# Shaping a nanobody against a Spiroplasmavirus-related protein

The starting design was a 117-residue nanobody with no well-defined position on its target, a Spiroplasmavirus-related protein (possibly a single domain of it). All structures, and the effect of every sequence change, were inferred by computational prediction rather than measured.

Target: MKKQTKLYKQRLEYLVNVIHQCLPAKISLFMLRKAIKLYLNHNIIDISVMEEQHFKLLVEQVKNCMLNIESESEK

Starting nanobody: EVQLVESGGGLVQTGGSLRLSCTASGSISRFLIMGWYRQVPGTQYELVAGIELQTLTNYEDSVKGRFTISRDNAKNTLYLQMNSLKPEDTGMYYCAGKSLSEPRRSWGQGTQVTVSS

Co-folded model of the target and the binder:
Amino acid sequence: MKKQTKLYKQRLEYLVNVIHQCLPAKISLFMLRKAIKLYLNHNIIDISVMEEQHFKLLVEQVKNCMLNIESESEK
Amino acid sequence: EVQLVESGGGLVQTGGSLRLSCTASGSISRFLIMGWYRQVPGTQYELVAGIELQTLTNYEDSVKGRFTISRDNAKNTLYLQMNSLKPEDTGMYYCAGKSLSEPRRSWGQGTQVTVSS
Repeated sequence: MKKQTKLYKQRLEYLVNVIHQCLPAKISLFMLRKAIKLYLNHNIIDISVMEEQHFKLLVEQVKNCMLNIESESEK
Repeated sequence: EVQLVESGGGLVQTGGSLRLSCTASGSISRFLIMGWYRQVPGTQYELVAGIELQTLTNYEDSVKGRFTISRDNAKNTLYLQMNSLKPEDTGMYYCAGKSLSEPRRSWGQGTQVTVSS
């Protein structure tokens, strides 16, 4: 229980900081953390039990998704 | 594979309003980023309004205060409320979303918005 809570918090903060670097600086960290928690919950993504390599992949996928808006434009 | 279908476009006079809808065949909560894009003939498309992480909204400067993006997860629908329409808002409007499970952005077929002077 507490071990999962500690790992969850560490991974959440890492993910929040990665995404924040992809967004305009004016976005509040508080609002971003809330939005990320909502996204993870809605998609049934539990970052507290994820294997380390899977978490690293998730972070890269989110980063690429947030940064890659213009480069995937085919129209 | 989530499909997106736009509706609500049409012909409207300057100063009028339209509400665009984008309905997904699956859950729109899967999309990390969703948005409305528009294309004027002979130009590249541009992001009009976006919603990221289901709650973080952003708007192109030319539409701020006139357009409102919103979503209804229960209906799997993304909306664009367009008020105080101008002729320069004329174009083909597309709903699009990007999820973690699909490397390419998903696009709808588009809905035409025409604003007459």

Residues are numbered sequentially along each chain, not by an antibody scheme. Mutations are always in the nanobody, and each step was compared with the parent, the best design up to that point.

## Step 1: R30S

R30S shortened a CDR1 arginine that had no assignable contacts. The change was predicted to be neutral. The nanobody still had no settled position, and the starting design remained the parent.

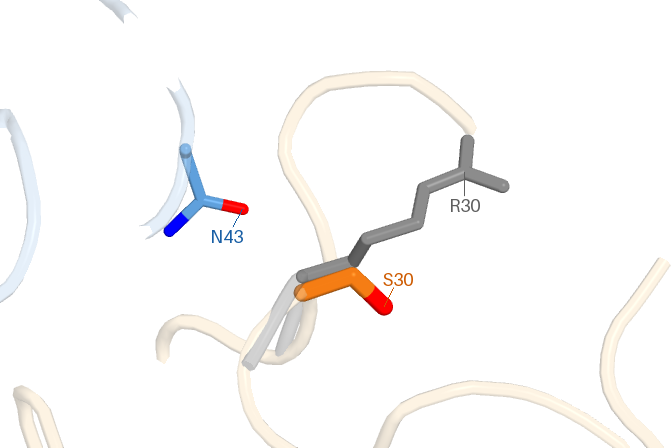
R30S near target N43, with the old side chain in gray, the new in orange and the target in blue. Dashes in these pictures mark polar contacts in a single prediction; the description keeps to bonds found in a majority of the models.

## Step 2: R30Q, L100R, R104H

R30Q in CDR1 was combined with L100R and R104H in CDR3, all at sites without known partners. A predicted loss followed. With no reliable placement to explain it, the set was dropped.

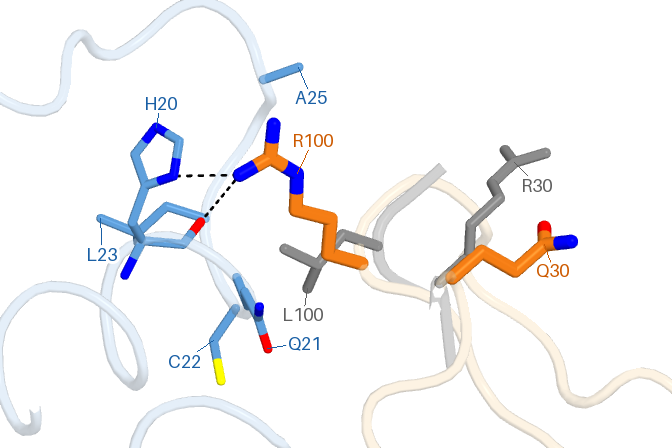
R30Q and L100R near target H20, Q21 and L23, with the old nanobody overlaid on the new pose.

## Step 3: E52Y, T55V

E52Y and T55V replaced polar CDR2 residues, neither with a defined contact. The pair was predicted to be beneficial and formed the new parent. The nanobody now settled, with Y52 against target L23 and V55 against target A35. Greasier side chains probably suited this nonpolar surface, though their separate contributions are unknown.

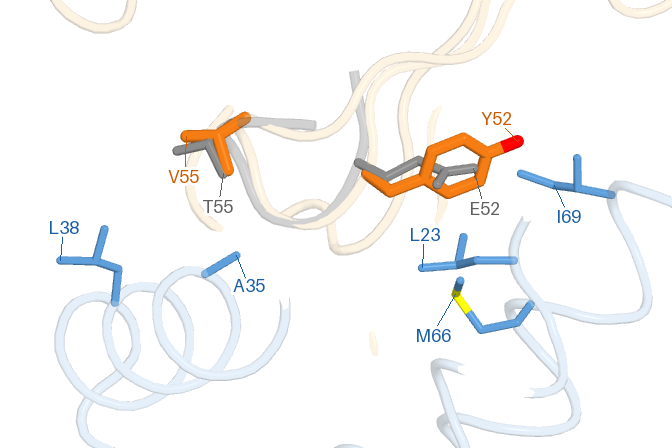
E52Y and T55V with target L23, A35, M66 and I69.

## Step 4: I33F, L53F, R105T

I33F altered a CDR1 residue touching target C65, M66 and I69, and L53F a CDR2 residue touching target A35, I36 and Y39. R105T removed a CDR3 arginine that lay against target I69 and formed a salt bridge with E72.

The result was a large predicted gain, and all three were carried forward. F53 kept the leucine's partners and also reached target I19, L32, V62 and M66. F33 touched only I69, and T105 merely grazed E72. In the nanobody framework, Y37 gained a hydrogen bond to the target's I69 backbone, and D61 a salt bridge to target K26. Better filling of a hydrophobic pocket is a plausible reason, but no mutation was isolated here.

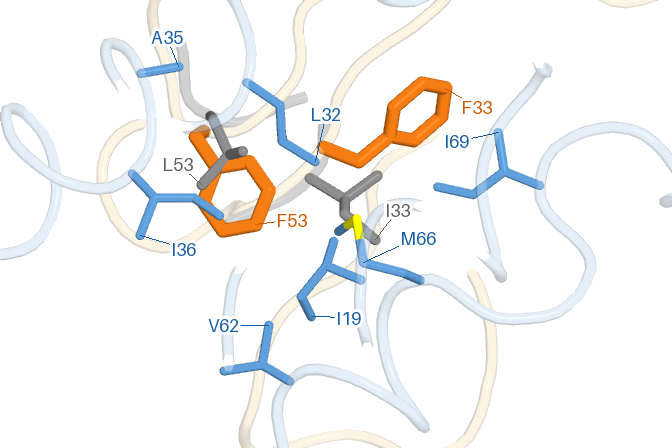
L53F and I33F with target I19, L32, I36, V62, M66 and I69.

## Step 5: F33Y

F33Y added a hydroxyl to the ring resting on target I69. It was predicted to be strongly deleterious and was rejected. The ring still met I69, but the nanobody's Y37 hydrogen bond and D61 salt bridge disappeared. The hydroxyl may have fitted poorly against this nonpolar surface and disturbed the seating.

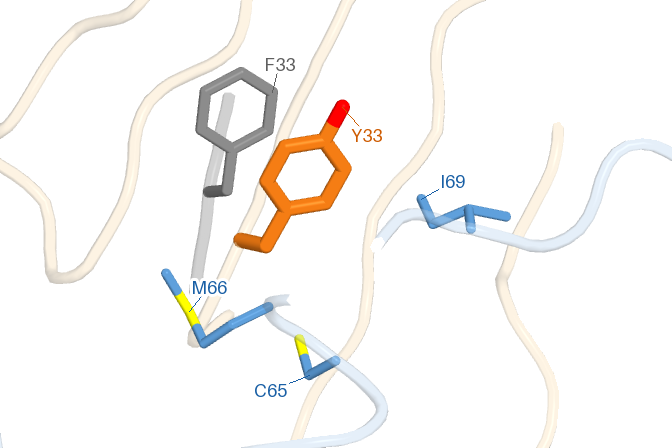
F33Y beside target C65, M66 and I69.

## Step 6: T105K

T105K put a positive charge where threonine had only brushed target E72. The variant was expected to be a much weaker binder, so the parent stood. K105 did form a salt bridge with E72, while the nanobody's L32 lost target M66 and its L100 traded target Q61 for C65. The contacts do not clearly explain the loss, but an added ion pair evidently guaranteed nothing.

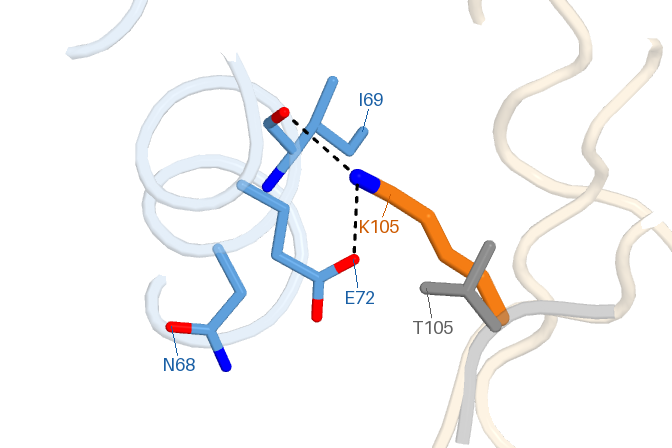
T105K near target N68, I69 and E72, with the old nanobody overlaid on the new pose.

## Step 7: F33D, L100K

F33D and L100K charged two hydrophobic residues, the first touching target I69 and the second target Q61 and V62. The predicted loss was large, and both were discarded. No dependable pose remained, perhaps because burying a charge against nonpolar groups costs it its water.

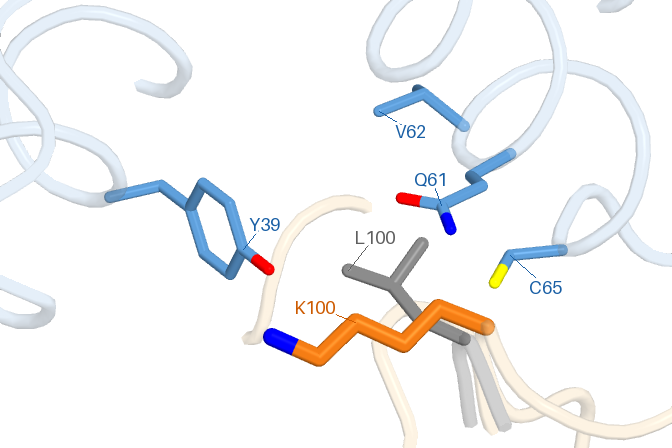
L100K with target Y39, Q61, V62 and C65.

## Step 8: F31P

F31P replaced a CDR1 phenylalanine that made no consistent target contact. This was predicted to be beneficial, and the variant became the parent. P31 only skimmed target Y39, but nanobody R30, Y52 and L100 picked up target N43, M66 and L58, respectively, while some other contacts lapsed. Proline restricts the backbone, so it may have acted by shaping the loop.

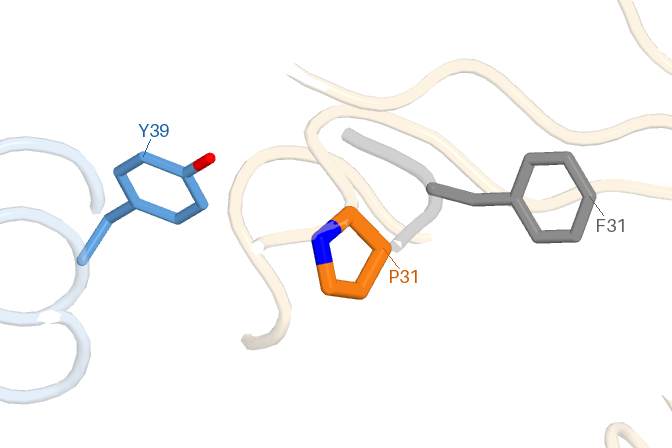
F31P beside target Y39.

## Step 9: F53Y, L56F

F53Y added a hydroxyl to the ring in the hydrophobic pocket, and L56F enlarged a CDR2 residue touching target L32 and A35. Together they were predicted to be highly deleterious and were not kept. The nanobody lost its defined position. A buried hydroxyl, crowding at position 56, or both could have been responsible.

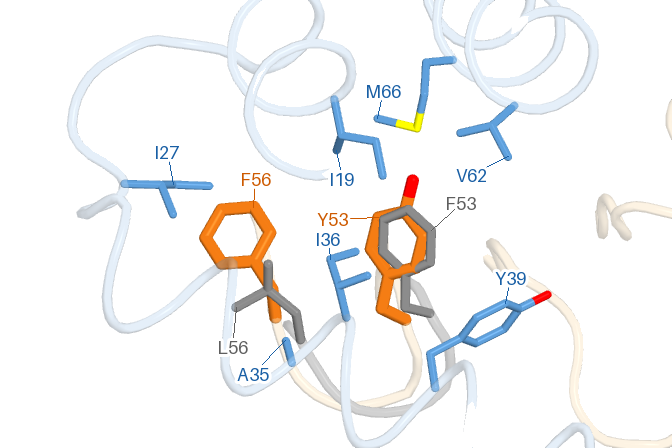
F53Y and L56F with target I19, I27, A35, I36, Y39 and V62.

## Step 10: L32F, Y52F

L32F enlarged a CDR1 leucine lying against target Y39, V62 and C65. Y52F removed the hydroxyl from a ring touching target L23, I27, M66 and I69. A large predicted loss left the parent in place. F32 kept the same partners, but the pose moved, F52 lost L23 and I27, and nanobody F53 lost target L32. The extra bulk may have displaced CDR2, or the hydroxyl may have mattered.

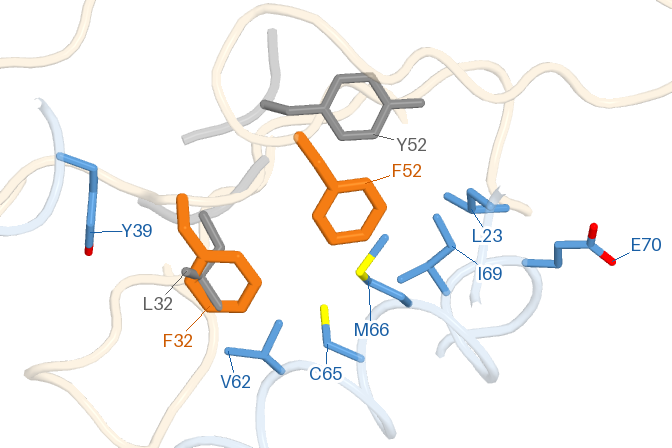
L32F and Y52F with target L23, Y39, V62, C65, M66 and I69.

## Step 11: R30M, L100D, T105G

R30M changed a residue that touched target N43 and hydrogen-bonded through its backbone to target Y39. L100D replaced the leucine on target L58, and T105G removed a side chain that in this parent hydrogen-bonded to target E72.

Far weaker binding was predicted, and the set was rejected. M30 preserved the arginine's contacts and added target H42, but neither D100 nor G105 engaged steadily. Nanobody Y37 and Y45 also lost target E72 and S73. The CDR3 mutations were therefore the likelier cause.

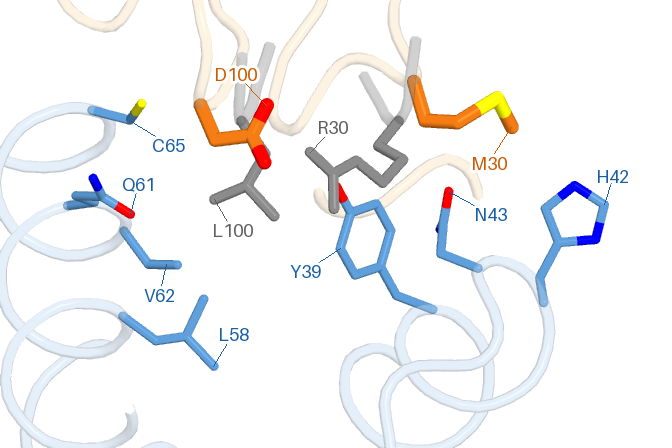
R30M and L100D with target Y39, H42, N43, L58 and V62.

## Step 12: F53L

F53L restored the original leucine in place of the ring spanning target I19, L32, A35, I36, Y39, V62 and M66. On its own, this reversion caused a large predicted loss, so F53 stayed. Leucine reached only A35, Y39 and M66. Hydrophobicity alone seemed insufficient, and the pocket probably needed the ring's size and shape.

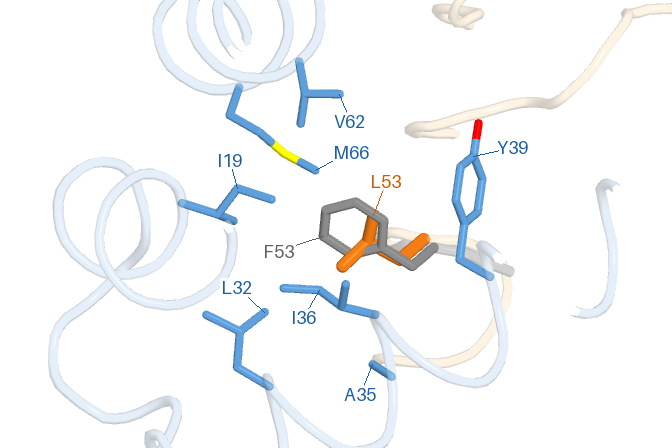
F53L with target I19, L32, A35, I36, Y39, V62 and M66.

## Step 13: P31F, F33V, N58Y

P31F reverted the proline grazing target Y39, F33V shrank the residue on target I69, and N58Y enlarged a CDR2 residue on target I27. The combination was predicted to be strongly deleterious and was set aside. F31 still grazed Y39, V33 touched M66 and I69, and Y58 met target P24 instead of I27. Nanobody R30 lost target N43, and Y52 lost I69. Undoing the proline probably contributed, but the other mutations may have too.

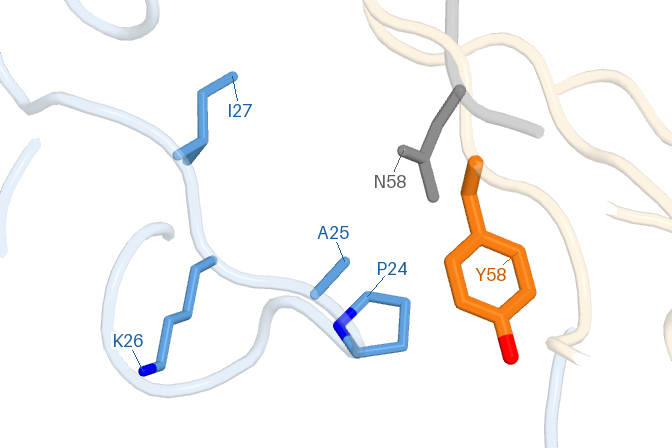
N58Y with target P24, A25, K26 and I27.

## Step 14: R30S

R30S was tried again, now with the arginine against target N43 and its backbone bonded to target Y39. The prediction was neutral, and R30 was retained. Serine kept the backbone bond, rested on Y39 and hydrogen-bonded to N43. A main-chain bond needs no particular side chain, which may explain the tolerance.

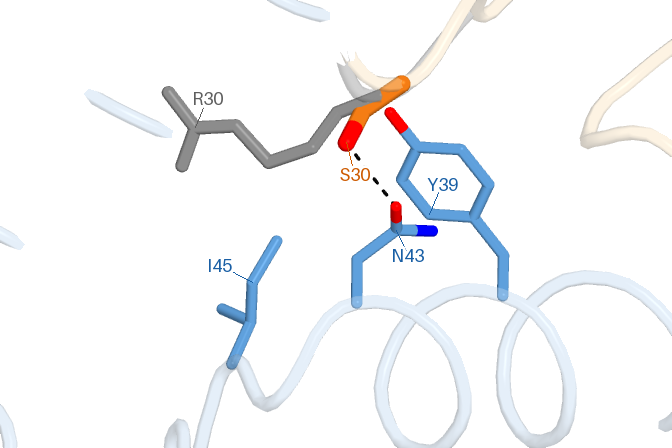
R30S with target Y39, N43 and I45.

## Step 15: L32Y, Y52S, Y59K

L32Y enlarged the leucine on target Y39, V62 and C65, and Y52S removed the ring spanning target L23, I27, M66 and I69. Y59K changed a CDR2 residue whose backbone bonded to target K26.

This design was expected to bind much more weakly and was discarded. The nanobody shifted: Y32 traded C65 for M66, S52 made only glancing contacts, and F53 lost target V62. K59 formed a salt bridge with target E70, which apparently could not offset the disrupted packing.

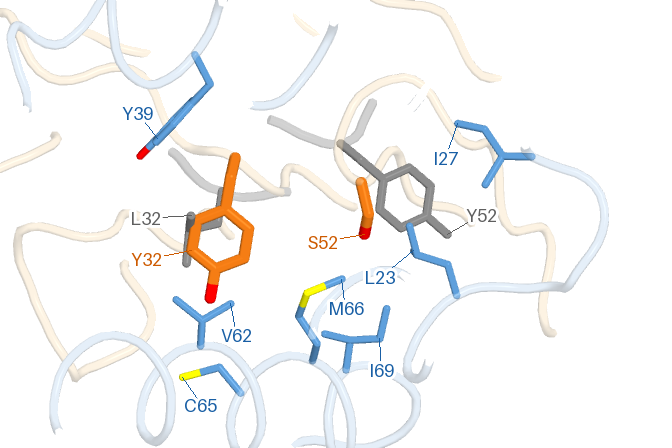
L32Y and Y52S with target L23, I27, Y39, V62, M66 and I69.

## Step 16: L56M, N58I, L100N

L56M changed the residue on target L32 and A35, N58I the one on target I27, and L100N the one on target L58. They brought a large predicted loss, and none was kept. With no reliable pose remaining, the cause could not be traced.

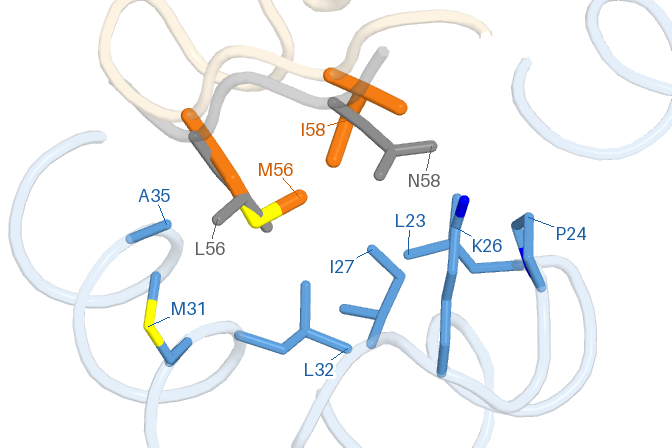
L56M and N58I with target L23, I27, M31, L32 and A35.

## Step 17: Y52R, L100H

Y52R charged the residue covering target L23, I27, M66 and I69, while L100H replaced the leucine on target L58. The pair was predicted to be deleterious, so the parent was unchanged. R52 kept M66 and I69 and formed a salt bridge with target E70, but left L23 and I27. H100 kept L58 and hydrogen-bonded to target Y39, while nanobody R30 lost its own bond to Y39. The new polar contacts seemingly fell short of replacing what was lost.

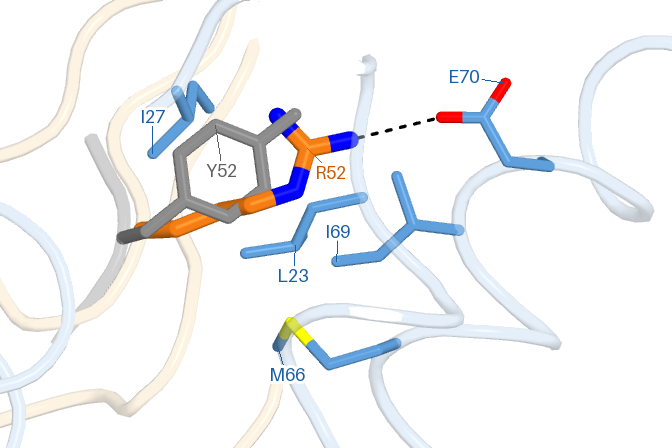
Y52R with target L23, I27, M66, I69 and E70.

## Step 18: Y52P

Y52P substituted proline for the ring on target L23, I27, M66 and I69. A large loss was predicted, and Y52 was kept. The nanobody no longer settled in a definite position. Proline probably both removed the packing surface and distorted the CDR2 backbone next to F53.

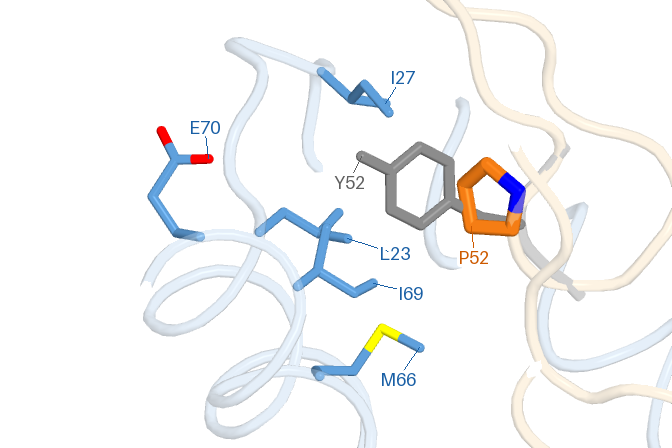
Y52P with target L23, I27, M66, I69 and E70.

## Step 19: F53M, L100V

F53M exchanged the pocket-filling ring for a flexible chain, and L100V shortened the residue on target L58. The variant was expected to be a far weaker binder and was rejected. M53 touched only target I36 and Y39, and V100 made only faint contacts. As with leucine at 53, an underfilled pocket was a likely cause, though the valine may have contributed.

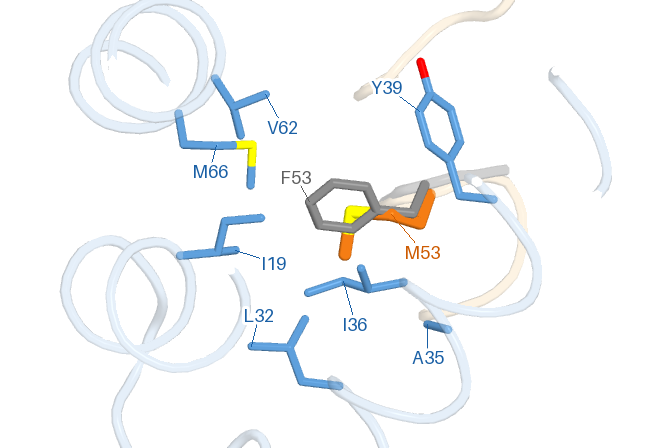
F53M with target I19, L32, A35, I36, Y39, V62 and M66.

## What the target wants from a binder

The best design came from step 8 and carried F31P, I33F, E52Y, L53F, T55V and R105T. It represented a large predicted gain over the start, with an interface modelled at moderate confidence.

Final nanobody: EVQLVESGGGLVQTGGSLRLSCTASGSISRPLFMGWYRQVPGTQYELVAGIYFQVLTNYEDSVKGRFTISRDNAKNTLYLQMNSLKPEDTGMYYCAGKSLSEPRTSWGQGTQVTVSS

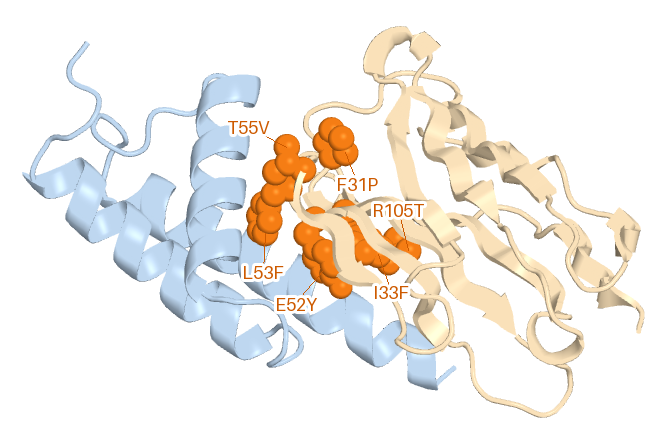
The final complex, with the target in pale blue, the nanobody in pale orange and the changed side chains as orange spheres.

The predictions favor a hydrophobic interface centered on CDR2. They call most clearly for phenylalanine at nanobody position 53, filling the mostly helical pocket lined by target I19, L32, A35, I36, Y39, V62 and M66. Beside it, they favor tyrosine at 52 to span target L23, I27, M66 and I69, and aliphatic residues at 55 and 56 against target A35.

In CDR1, they favor proline at 31, leucine at 32 and phenylalanine at 33, whereas position 30 accepts arginine or serine. In CDR3, they favor leucine at 100 and a small polar threonine at 105, although position 100 was never varied alone. Hydrogen bonds from nanobody R30, Y37, Y59 and T105, and the salt bridge from D61 to target K26, complete the modelled interface.

The predictions argue against shrinking residue 53 or placing a hydroxyl at 33, proline at 52 or lysine at 105. On weaker evidence from combined mutations, they also disfavor aromatic bulk at 32 and charges within the hydrophobic patch. New salt bridges to target E70 or E72 were never accompanied by a predicted gain, so the predictions favor preserving close nonpolar packing over adding such pairs.